# Mutating an antibody Fv against a NUMOD4 HNH endonuclease

The target is the NUMOD4 motif-containing HNH endonuclease from the Bacillus cereus group.

Target sequence: MKEQWREIAGFEGYYVSDLGNVKGRRGTILKQQLNDATGYYHVNIRKDGKPRTNTIHRLVAEAFLPEIEGKPQVNHKDGDKTNNNIENLEWVSASENRKHAYANGLIRNIEERSIKAGIGARNNLGKKVILTHKDGRVLTFDSIRQAADEMNLDRRTLMRVAQKKKNYNSIKGYKVELV

Starting Fv, numbered sequentially along each chain: VH: DVQLQESGPSLVKPSQTLSLTCSVTGDSVSSGPWSWIRKFPGNRLEYMGYVFGDTNENYNPSLKSRISITRDTSKNQYYLDLNSVTTEDTATYYCANNNPAYWGQGTLVTVSA VL: DIVLTQSPATLSVTPGNSVSLSCRASQSIRKYFHWYQQKSHESPRLLIKYATQLRSGIPSRFSGSGSGTDFTLSINSVETEDFGMYFCQQTYSTNYTFGGGTKLEIK

Predicted structure:
């Protein structure tokens, strides 16, 4: 499919593509910058002579995706905030976006904290539930109840997998450990 | 300010190639988009296509087998080539830029034996 | 292709009165809709971008409304310089199309 371009409404002379590129009238691709705090790429483009910061995923969605009532936010389907291809973007509600971001952020936070804290620093931690997916994803929860609620899983089934009961090897592709 | 000026023949015979030039001042043809639009007798407008940067062109599907829009950055010009014309290609041809906010004055091309 | 149907084909008006011109799209084109004016012996000029955004230098008596499939150009208190052709355009699809035009003429 050939890359498609649309002018950015409100920013005359600037264009965004369905692959997440931005260019001005000169036709050169503008350099995008990463905001370290949010993880989103953005570009500064001018309106009325003043630079304005615009996130790439929002520019792409506003230009190419039909709006959906009640879903004003833009989510990256694969969780990769650098992948601003139209195929990876969707309009979502704030609730849907928080749930998706929480799951992805929980994985990253747990991995990062585990590295920083070291294995032996567990003084104030209660028993945890670790879900390990066959694709390498790892989710950690404070309890079986929390894991069941957040993953929309049956609590009894989840406990049986955690206890390694016969014929309870995994649940939705996750192995379950109690730590 | 951006200015566009069409030039080329006013009369072309059927089956020949219609070739027009747009001379641009106030901007570079290396930017874009740069387009051709035509107006038929009876006031019907047709968007023919554009070129945008080095490799990004978009042509009206009804013309795709016959049309080529190219540019020459050294002369700051861009071109329309329309092959195998018929009397139905008689129209006023405009070059234009930016959705298009800037239009040339137009040039009437008559296709007649 | 996305068809734009303009109505009426001709609109006769006495200067000082107000008019509305209609353009309907065969499918939703969201806000990717524009209005052009073409006076006799002149090139078209862009009046309104994205259905509602008045271009710099266009008199404030012009305004646009609508989204989706139904769009309106309004001219409040028509002046003699406003007579001519009016065209709508969509840029939602990759094949840009124009409406058939409305002729605004003196009554």
């Amino acid at each position: 499919m050939k890359e498609q371009w649309r002018e950015i409404a409100g920013f005359e002379g600037y264009y965004v593509s369905d692959l997440g590129n931005v260019k001005g009238r000169r036709g050169t691709i503008l350099k995008q910058q990463l905001n370290d705090a949010t993880g989103y790429y953005h570009v500064n483009i001018r309106k009325d002579g003043k630079p304005r910061t615009n996130t790439i995923h929002r520019l792409v969605a506003e230009a190419f995706l039909p709006e959906i009532e009640g879903k004003p936010q833009v989510n990256h389907k694969d969780g990769d905030k650098t992948n601003n291809n139209i195929e990876n973007l969707e309009w979502v509600s704030a609730s849907e976006n928080r749930k998706h971001a929480y799951a992805n952020g929980l994985i990253r936070n747990i991995e990062e904290r585990s590295i920083k804290a070291g294995i032996g620093a567990r003084n104030n931690l209660g028993k945890k539930v670790i879900l390990t997916h066959k694709d390498g994803r790892v989710l950690t929860f404070d309890s079986i109840r929390q894991a069941a609620d957040e993953m929309n899983l049956d609590r009894r089934t989840l406990m049986r997998v955690a206890q390694k009961k016969k014929n309870y090897n995994s649940i939705k592709g996750y192995k379950v450990e109690l730590v | 300010d951006v200015q566009l000026q069409e030039s080329g023949p006013s009369l072309v015979k059927p089956s020949q190639t219609l070739s027009l030039t747009c001379s641009v001042t106030g901007d570079s043809v290396s930017s874009g988009p740069w387009s051709w639009i035509r107006k038929f007798p009876g006031n019907r407008l047709e968007y023919m296509g554009y070129v945008f940067g080095d490799t990004n062109e978009n042509y009206n599907p009804s013309l795709k087998s016959r049309i080529s829009i190219t540019r020459d950055t050294s002369k700051n010009q861009y071109y329309l080539d329309l092959n195998s014309v018929t009397t139905e290609d008689t129209a006023t041809y405009y070059c234009a830029n930016n959705n298009p906010a800037y239009w040339g004055q137009g040039t009437l091309v008559t296709v007649s034996a | 292709d996305i068809v734009l149907t303009q109505s009426p084909a001709t609109l006769s008006v006495t200067p000082g009165n107000s008019v509305s011109l209609s353009c309907r799209a065969s499918q939703s084109i969201r806000k990717y809709f524009h209005w052009y004016q073409q006076k006799s012996h002149e090139s078209p000029r862009l009046l309104i971008k994205y259905a509602t955004q008045l271009r710099s230098g266009i008199p404030s008596r012009f305004s646009g409304s609508g989204s989706g499939t139904d769009f309106t150009l309004s001219i409040n208190s028509v002046e003699t310089e406003d007579f001519g052709m009016y065209f709508c355009q969509q840029t939602y699809s990759t094949n840009y199309t124009f409406g058939g035009g409305t002729k605004l003429e003196i009554k």

Every structure and outcome described here is a computational prediction, not a measurement.

## Variant 1

How does VL Tyr50Arg + VL Gln53His compare with the starting design?

Result: It is far inferior by the score, so the start remains the working design. VL Tyr50 hydrogen-bonds to target Glu7 and rests on target Ala9, while VL Gln53 only grazes target Gly10. The variant cannot be placed reliably on the target. Arginine could in principle pair with glutamate, but it may be a poor substitute for the flat ring.

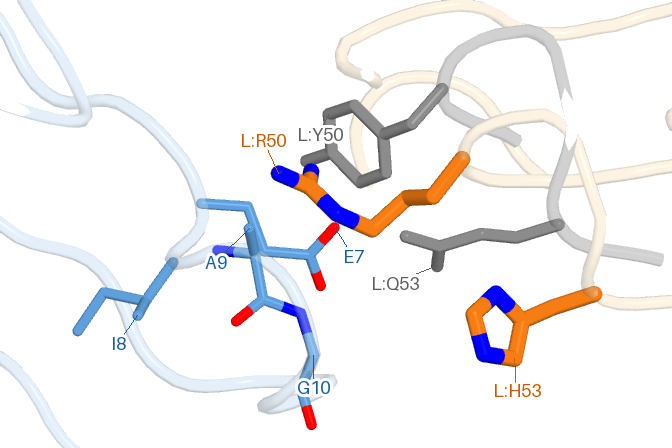
VL Tyr50Arg + VL Gln53His near target Glu7, Ala9 and Gly10, with old side chains gray, new ones orange and target residues blue. Only one of the repeated predictions is pictured each time, with dashes for its possible hydrogen bonds; the description keeps to bonds found in a majority of the models.

## Variant 2

What happens with VH Asn99Leu + VL Tyr92His?

Result: By the score, this pair is far inferior and is dropped. VH Asn99 hydrogen-bonds to target Glu7, which a leucine side chain cannot do. VL Tyr92 lies against target Arg6 and bonds to it through its own backbone; histidine offers a smaller, more polar ring. No dependable binding arrangement emerges, and either mutation could be responsible.

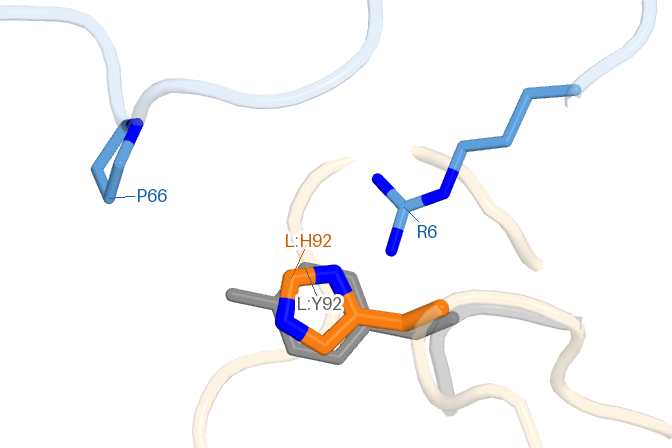
VL Tyr92His beside target Arg6 and Pro66.

## Variant 3

How does VH Ser30Trp + VL Arg30Gly fare?

Result: The variant is far inferior by the score, and the working design stands. VL Arg30 forms a salt bridge with target Glu67, touches target Pro66 and hydrogen-bonds to the backbone of target Glu62 and Leu65. Glycine has no side chain for these jobs. VH Ser30 hardly reaches target Arg26, and with the new complex uncertain, whether tryptophan fits there is unknown.

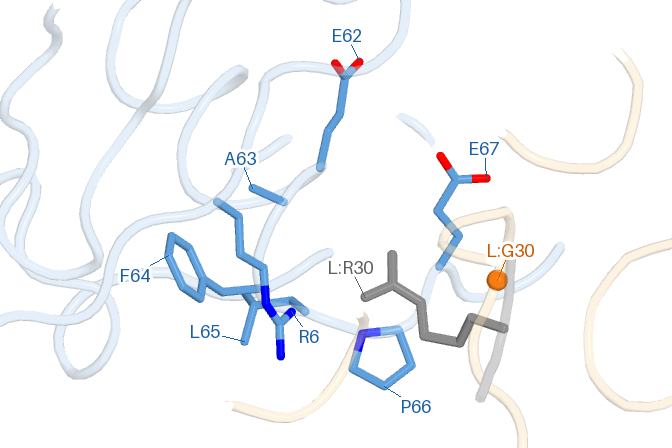
VL Arg30Gly with target Arg6 and the stretch from Glu62 to Glu67.

## Variant 4

What is the effect of VL Tyr32Gln + VL Tyr50Gly?

Result: These mutations are inferior by the score and are not kept. VL Tyr32 sits against target Arg6 and Ala63 and hydrogen-bonds to the backbone of target Glu62 and Ala63. VL Tyr50 engages target Glu7 and Ala9. Removing both rings plausibly strips away useful packing surface, although the variant's position is too uncertain to show it.

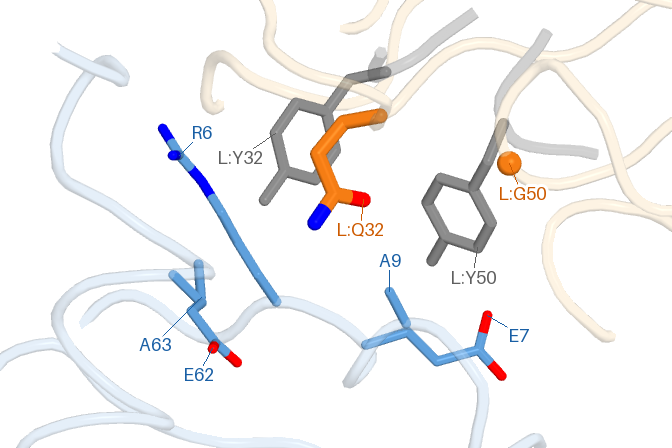
VL Tyr32Gln + VL Tyr50Gly among target Arg6, Glu7, Ala9, Glu62 and Ala63.

## Variant 5

Where does VH Phe52Val + VL Tyr50Leu stand?

Result: Far inferior by the score, it is set aside. VH Phe52 presses against target Tyr15 and Lys23. Valine is also hydrophobic but has less reach, and leucine at VL 50 lacks the hydroxyl for bonding to target Glu7. No trustworthy complex is predicted, which suggests that hydrophobicity alone is not enough for at least one of these sites.

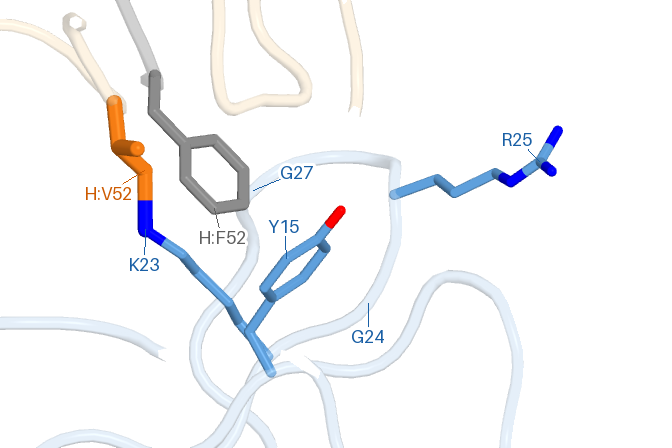
VH Phe52Val near target Tyr15, Lys23 and Arg25.

## Variant 6

What comes of VH Ser31Thr + VL Tyr32Met?

Result: The pair is inferior by the score, leaving the working design unchanged. VH Ser31 touches target Arg25, and threonine adds only a methyl group. Methionine at VL 32 gives up the ring and hydroxyl that meet target Arg6, Glu62 and Ala63. That looks like the costlier change, but there is no reliable structure to check it against.

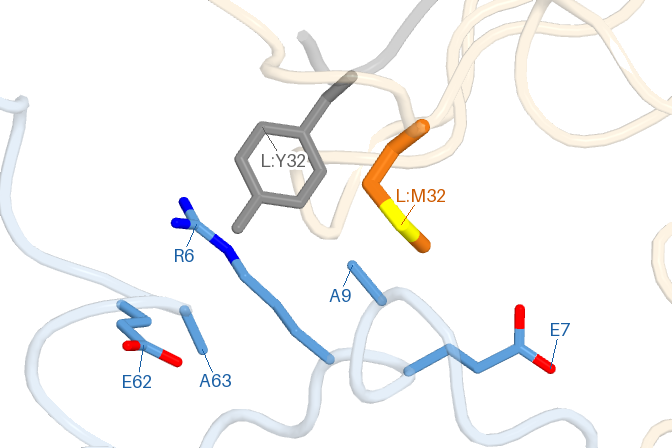
VL Tyr32Met with target Arg6, Glu62 and Ala63.

## Variant 7

How does the design respond to VH Glu57Gln + VL Lys49Arg?

Result: It becomes inferior by the score, so neither mutation is retained. VH Glu57 bonds to target Lys2 through its own backbone, which glutamine could also do. The framework residue VL Lys49 forms a salt bridge with target Glu7, and arginine preserves the charge. The variant's placement is uncertain, and the old contacts do not readily explain the decline.

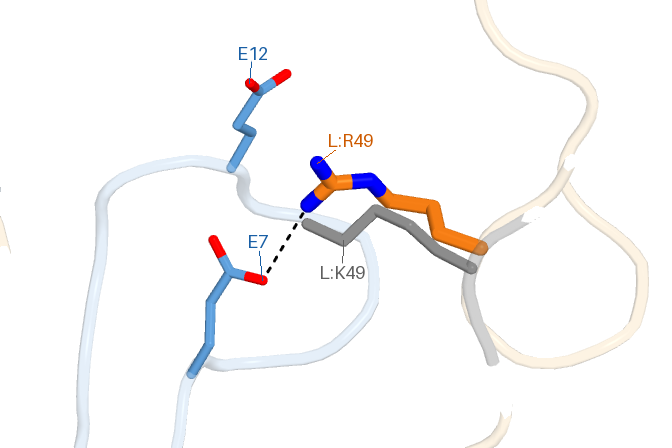
VL Lys49Arg beside target Glu7 and Glu12.

## Variant 8

What does VH Pro33Phe + VL Ser28Val do?

Result: This variant is superior by the score and becomes the working design. Where VH Pro33 meets only target Tyr15, phenylalanine also reaches target Trp5, as VH Phe52 now does. Neither serine nor valine at VL 28 makes a lasting contact, so the aromatic cluster is the likelier cause, though it is not tested alone.

Elsewhere, VL Arg30 gains packing against target Glu62 and Glu67 and no longer sits near the like charge of target Arg6. Target Arg25 loses its packing with VH Ser31 and its backbone bond with VH Gly32.

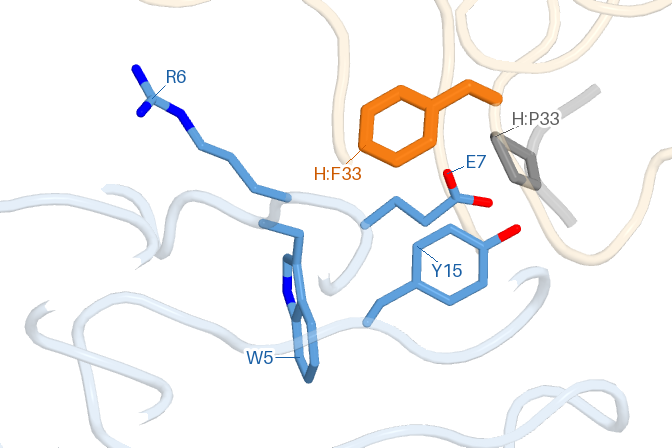
VH Pro33Phe with target Trp5 and Tyr15.

## Variant 9

How does VH Phe52Arg + VL Tyr50Ser compare with the working design?

Result: By the score it is far inferior, and it is discarded. VH Phe52 now lies against target Trp5, Tyr15 and Lys23, so arginine would bring a positive charge close to a lysine. Serine at VL 50 keeps a hydroxyl but is probably too short to reach target Glu7. Both explanations are inferences, as the variant has no well-defined binding position.

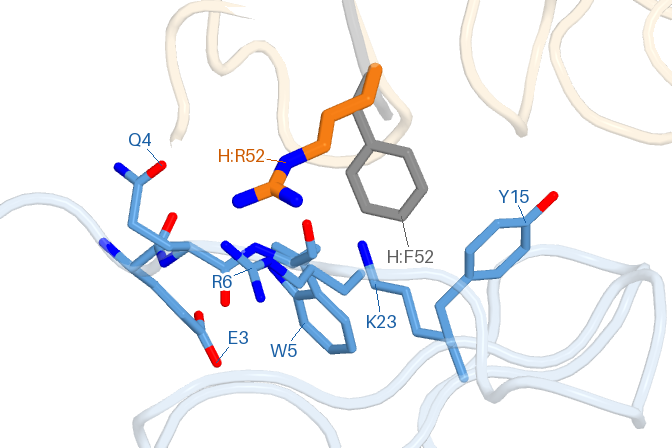
VH Phe52Arg, laid onto the earlier design's pose, near target Trp5, Tyr15 and Lys23.

## Variant 10

What follows from VH Asn56Gly + VL Lys49Arg?

Result: The working design stays, since this pair is far inferior by the score. VH Asn56 leans on target Lys2, and VL Lys49 now pairs with target Glu12. The new complex is unresolved, but glycine would remove packing and may loosen the loop. Arginine at VL 49 also appears in variant 7, hinting that its broader tip fits less well than lysine's.

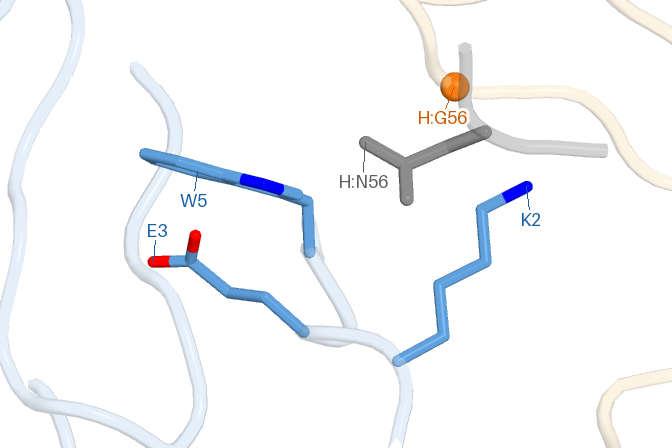
VH Asn56Gly beside target Lys2, Glu3 and Trp5.

## Variant 11

How does VH Phe52Gln + VL Tyr50Leu turn out?

Result: It proves far inferior by the score and goes no further. Glutamine puts a polar amide where VH Phe52 meets target Trp5, Tyr15 and Lys23, while leucine cannot reproduce the bond from VL Tyr50 to target Glu7. The prediction yields no firm arrangement. As in variants 5 and 9, both rings go together, so their effects cannot be separated.

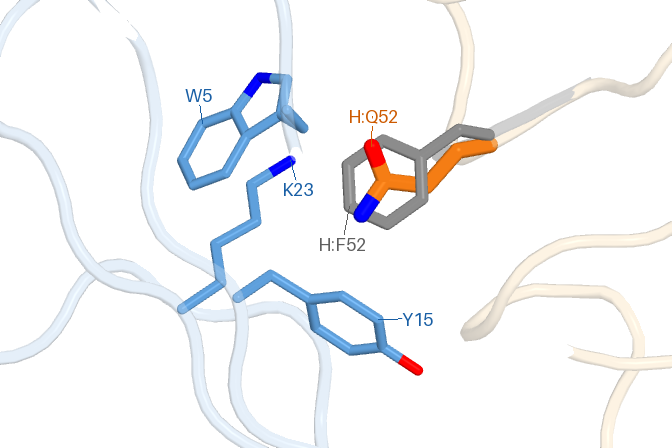
VH Phe52Gln, overlaid on the earlier design's pose, with target Trp5, Tyr15 and Lys23.

## Variant 12

What happens with VH Ser31Arg + VL Arg30Asn?

Result: The variant is far superior by the score and takes over as the working design. VH Arg31 keeps the hydrogen bond that serine makes to the backbone of target Arg25, and adds packing against target Arg26 and Gly27. VL Asn30 gives up the salt bridge with target Glu67 but bonds to the target backbone at Glu62, Leu65 and Glu67, where arginine in the previous working design bonds only at Glu62.

A short amide that both donates and accepts hydrogen bonds seems well suited to this loop, although either mutation may drive the gain. In addition, VL Val28 now meets target Pro66, and VL Tyr92 rests on target Arg6 and bonds to the backbone of target Phe64.

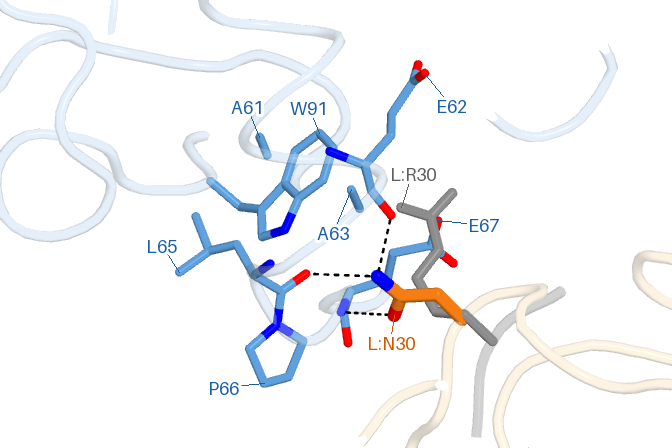
VL Arg30Asn with target Glu62, Leu65, Pro66 and Glu67.

## Variant 13

What is the effect of VL Val28Ser + VL Gln53Thr?

Result: Far inferior by the score, the pair is not adopted. VL Val28 sits against target Pro66, and VL Gln53 brushes target Ala9 and Gly10. Neither replacement holds a consistent contact. Losing the nonpolar fit between valine and proline may matter, though such modest contacts do not fully explain so large a drop.

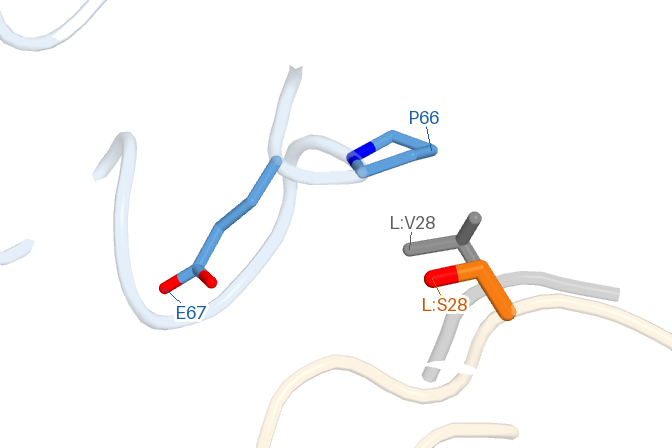
VL Val28Ser near target Pro66 and Glu67.

## Variant 14

How does VH Phe52Val + VL Gln53Ile fare?

Result: It is far inferior by the score, and the working design holds. VH Phe52 contacts target Trp5, Tyr15 and Lys23, whereas valine makes no stable contact. VH Phe33 also loses target Trp5, and VH Arg31 loses its bond to target Arg25 and its packing with target Arg26. VL Ile53 still skims target Gly10, so the likelier cause is the missing ring, which may steady its neighbours.

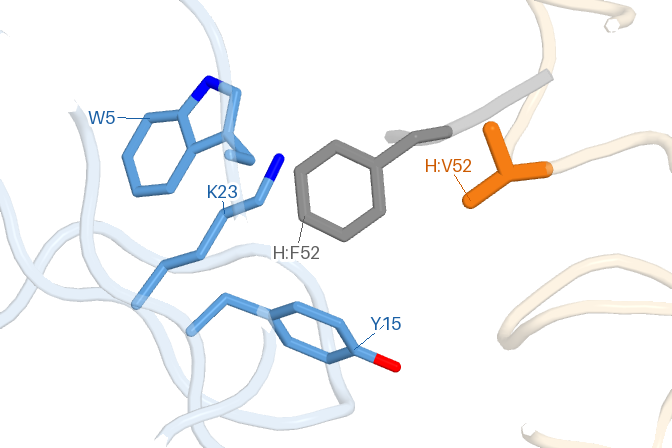
VH Phe52Val beside target Trp5, Tyr15 and Lys23.

## Variant 15

Where does VH Gly53Glu + VL Tyr92Phe stand?

Result: By the score it is superior, and both mutations enter the working design. VH Gly53 scarcely touches target Lys23, while glutamate forms a salt bridge with it; VH Phe52 loses its contact with that lysine. VL Phe92 retains its backbone bond to target Arg6 but gives up tyrosine's packing there and the bond to the backbone of target Phe64. It lies against target Ala63, Phe64, Leu65 and Pro66, and VL Val28 gains contact with target Glu67. The charge pair, the wider nonpolar contact or both could explain the gain.

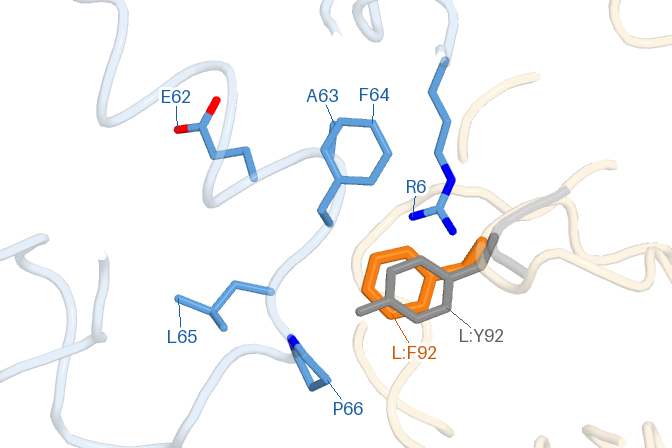
VL Tyr92Phe with target Arg6, Ala63, Phe64, Leu65 and Pro66.

## Variant 16

What comes of VH Arg31Asp + VL Asn30Leu?

Result: This pair is far inferior by the score and is left behind. VH Arg31 bonds to the backbone of target Arg25 and lies along target Arg26. Aspartate complements their charge but may lack the reach. Leucine resembles VL Asn30 in size, yet its side chain cannot bond to the backbone of target Glu62, Leu65 and Glu67. Without a credible model of the complex, the cause stays open.

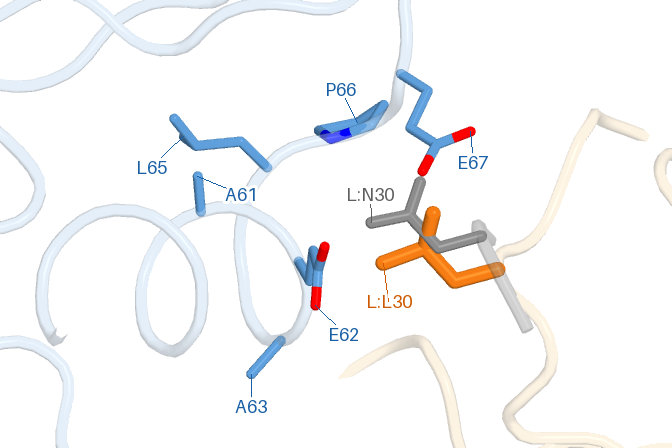
VL Asn30Leu near target Glu62, Leu65 and Glu67.

## The best design and what the target wants

Variant 15 is the best overall, far superior to the start by the score, and its interface is predicted with confidence. It carries VH Ser31Arg + VH Pro33Phe + VH Gly53Glu + VL Ser28Val + VL Arg30Asn + VL Tyr92Phe.

Final sequence: VH: DVQLQESGPSLVKPSQTLSLTCSVTGDSVSRGFWSWIRKFPGNRLEYMGYVFEDTNENYNPSLKSRISITRDTSKNQYYLDLNSVTTEDTATYYCANNNPAYWGQGTLVTVSA VL: DIVLTQSPATLSVTPGNSVSLSCRASQVINKYFHWYQQKSHESPRLLIKYATQLRSGIPSRFSGSGSGTDFTLSINSVETEDFGMYFCQQTFSTNYTFGGGTKLEIK

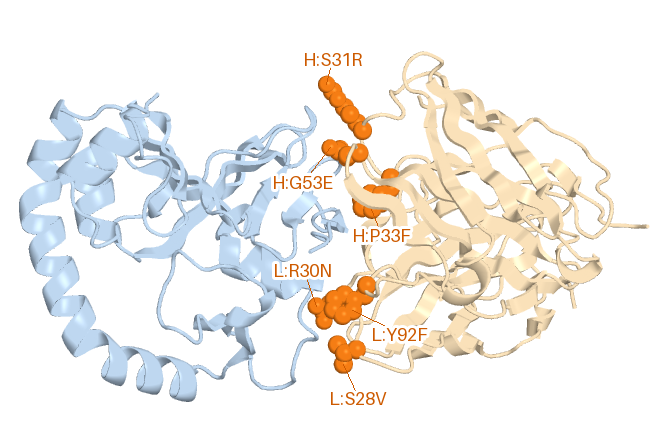
The whole final complex, with the target pale blue, the binder pale orange and side chains that differ from the start as orange spheres.

Because the mutations come in pairs, preferences at single positions are inferences. In VH, the predictions favor aromatic rings at 33 and 52 against target Trp5 and Tyr15, an acidic side chain at 53 for target Lys23, and arginine at 31 along target Arg25 and Arg26. Target Glu7 takes hydrogen bonds from VH Asn99 and VL Tyr50, while target Glu12 pairs with VL Lys49.

Along the target stretch from Glu62 to Glu67, the predictions favor a short amide at VL 30 to bond with the backbone, and nonpolar packing from VL Val28 and VL Phe92. VL Tyr32 adds a ring against target Arg6 and Ala63.

The predictions argue against removing the rings at VH 52, VL 32 and VL 50, putting leucine in place of asparagine at VH 99 or VL 30, and swapping VL Lys49 for arginine. Every variant that alters VL Gln53 also fares poorly, despite its faint contact. Overall, the modelled interface appears to depend on reach, shape and backbone hydrogen bonding as well as on matching charges.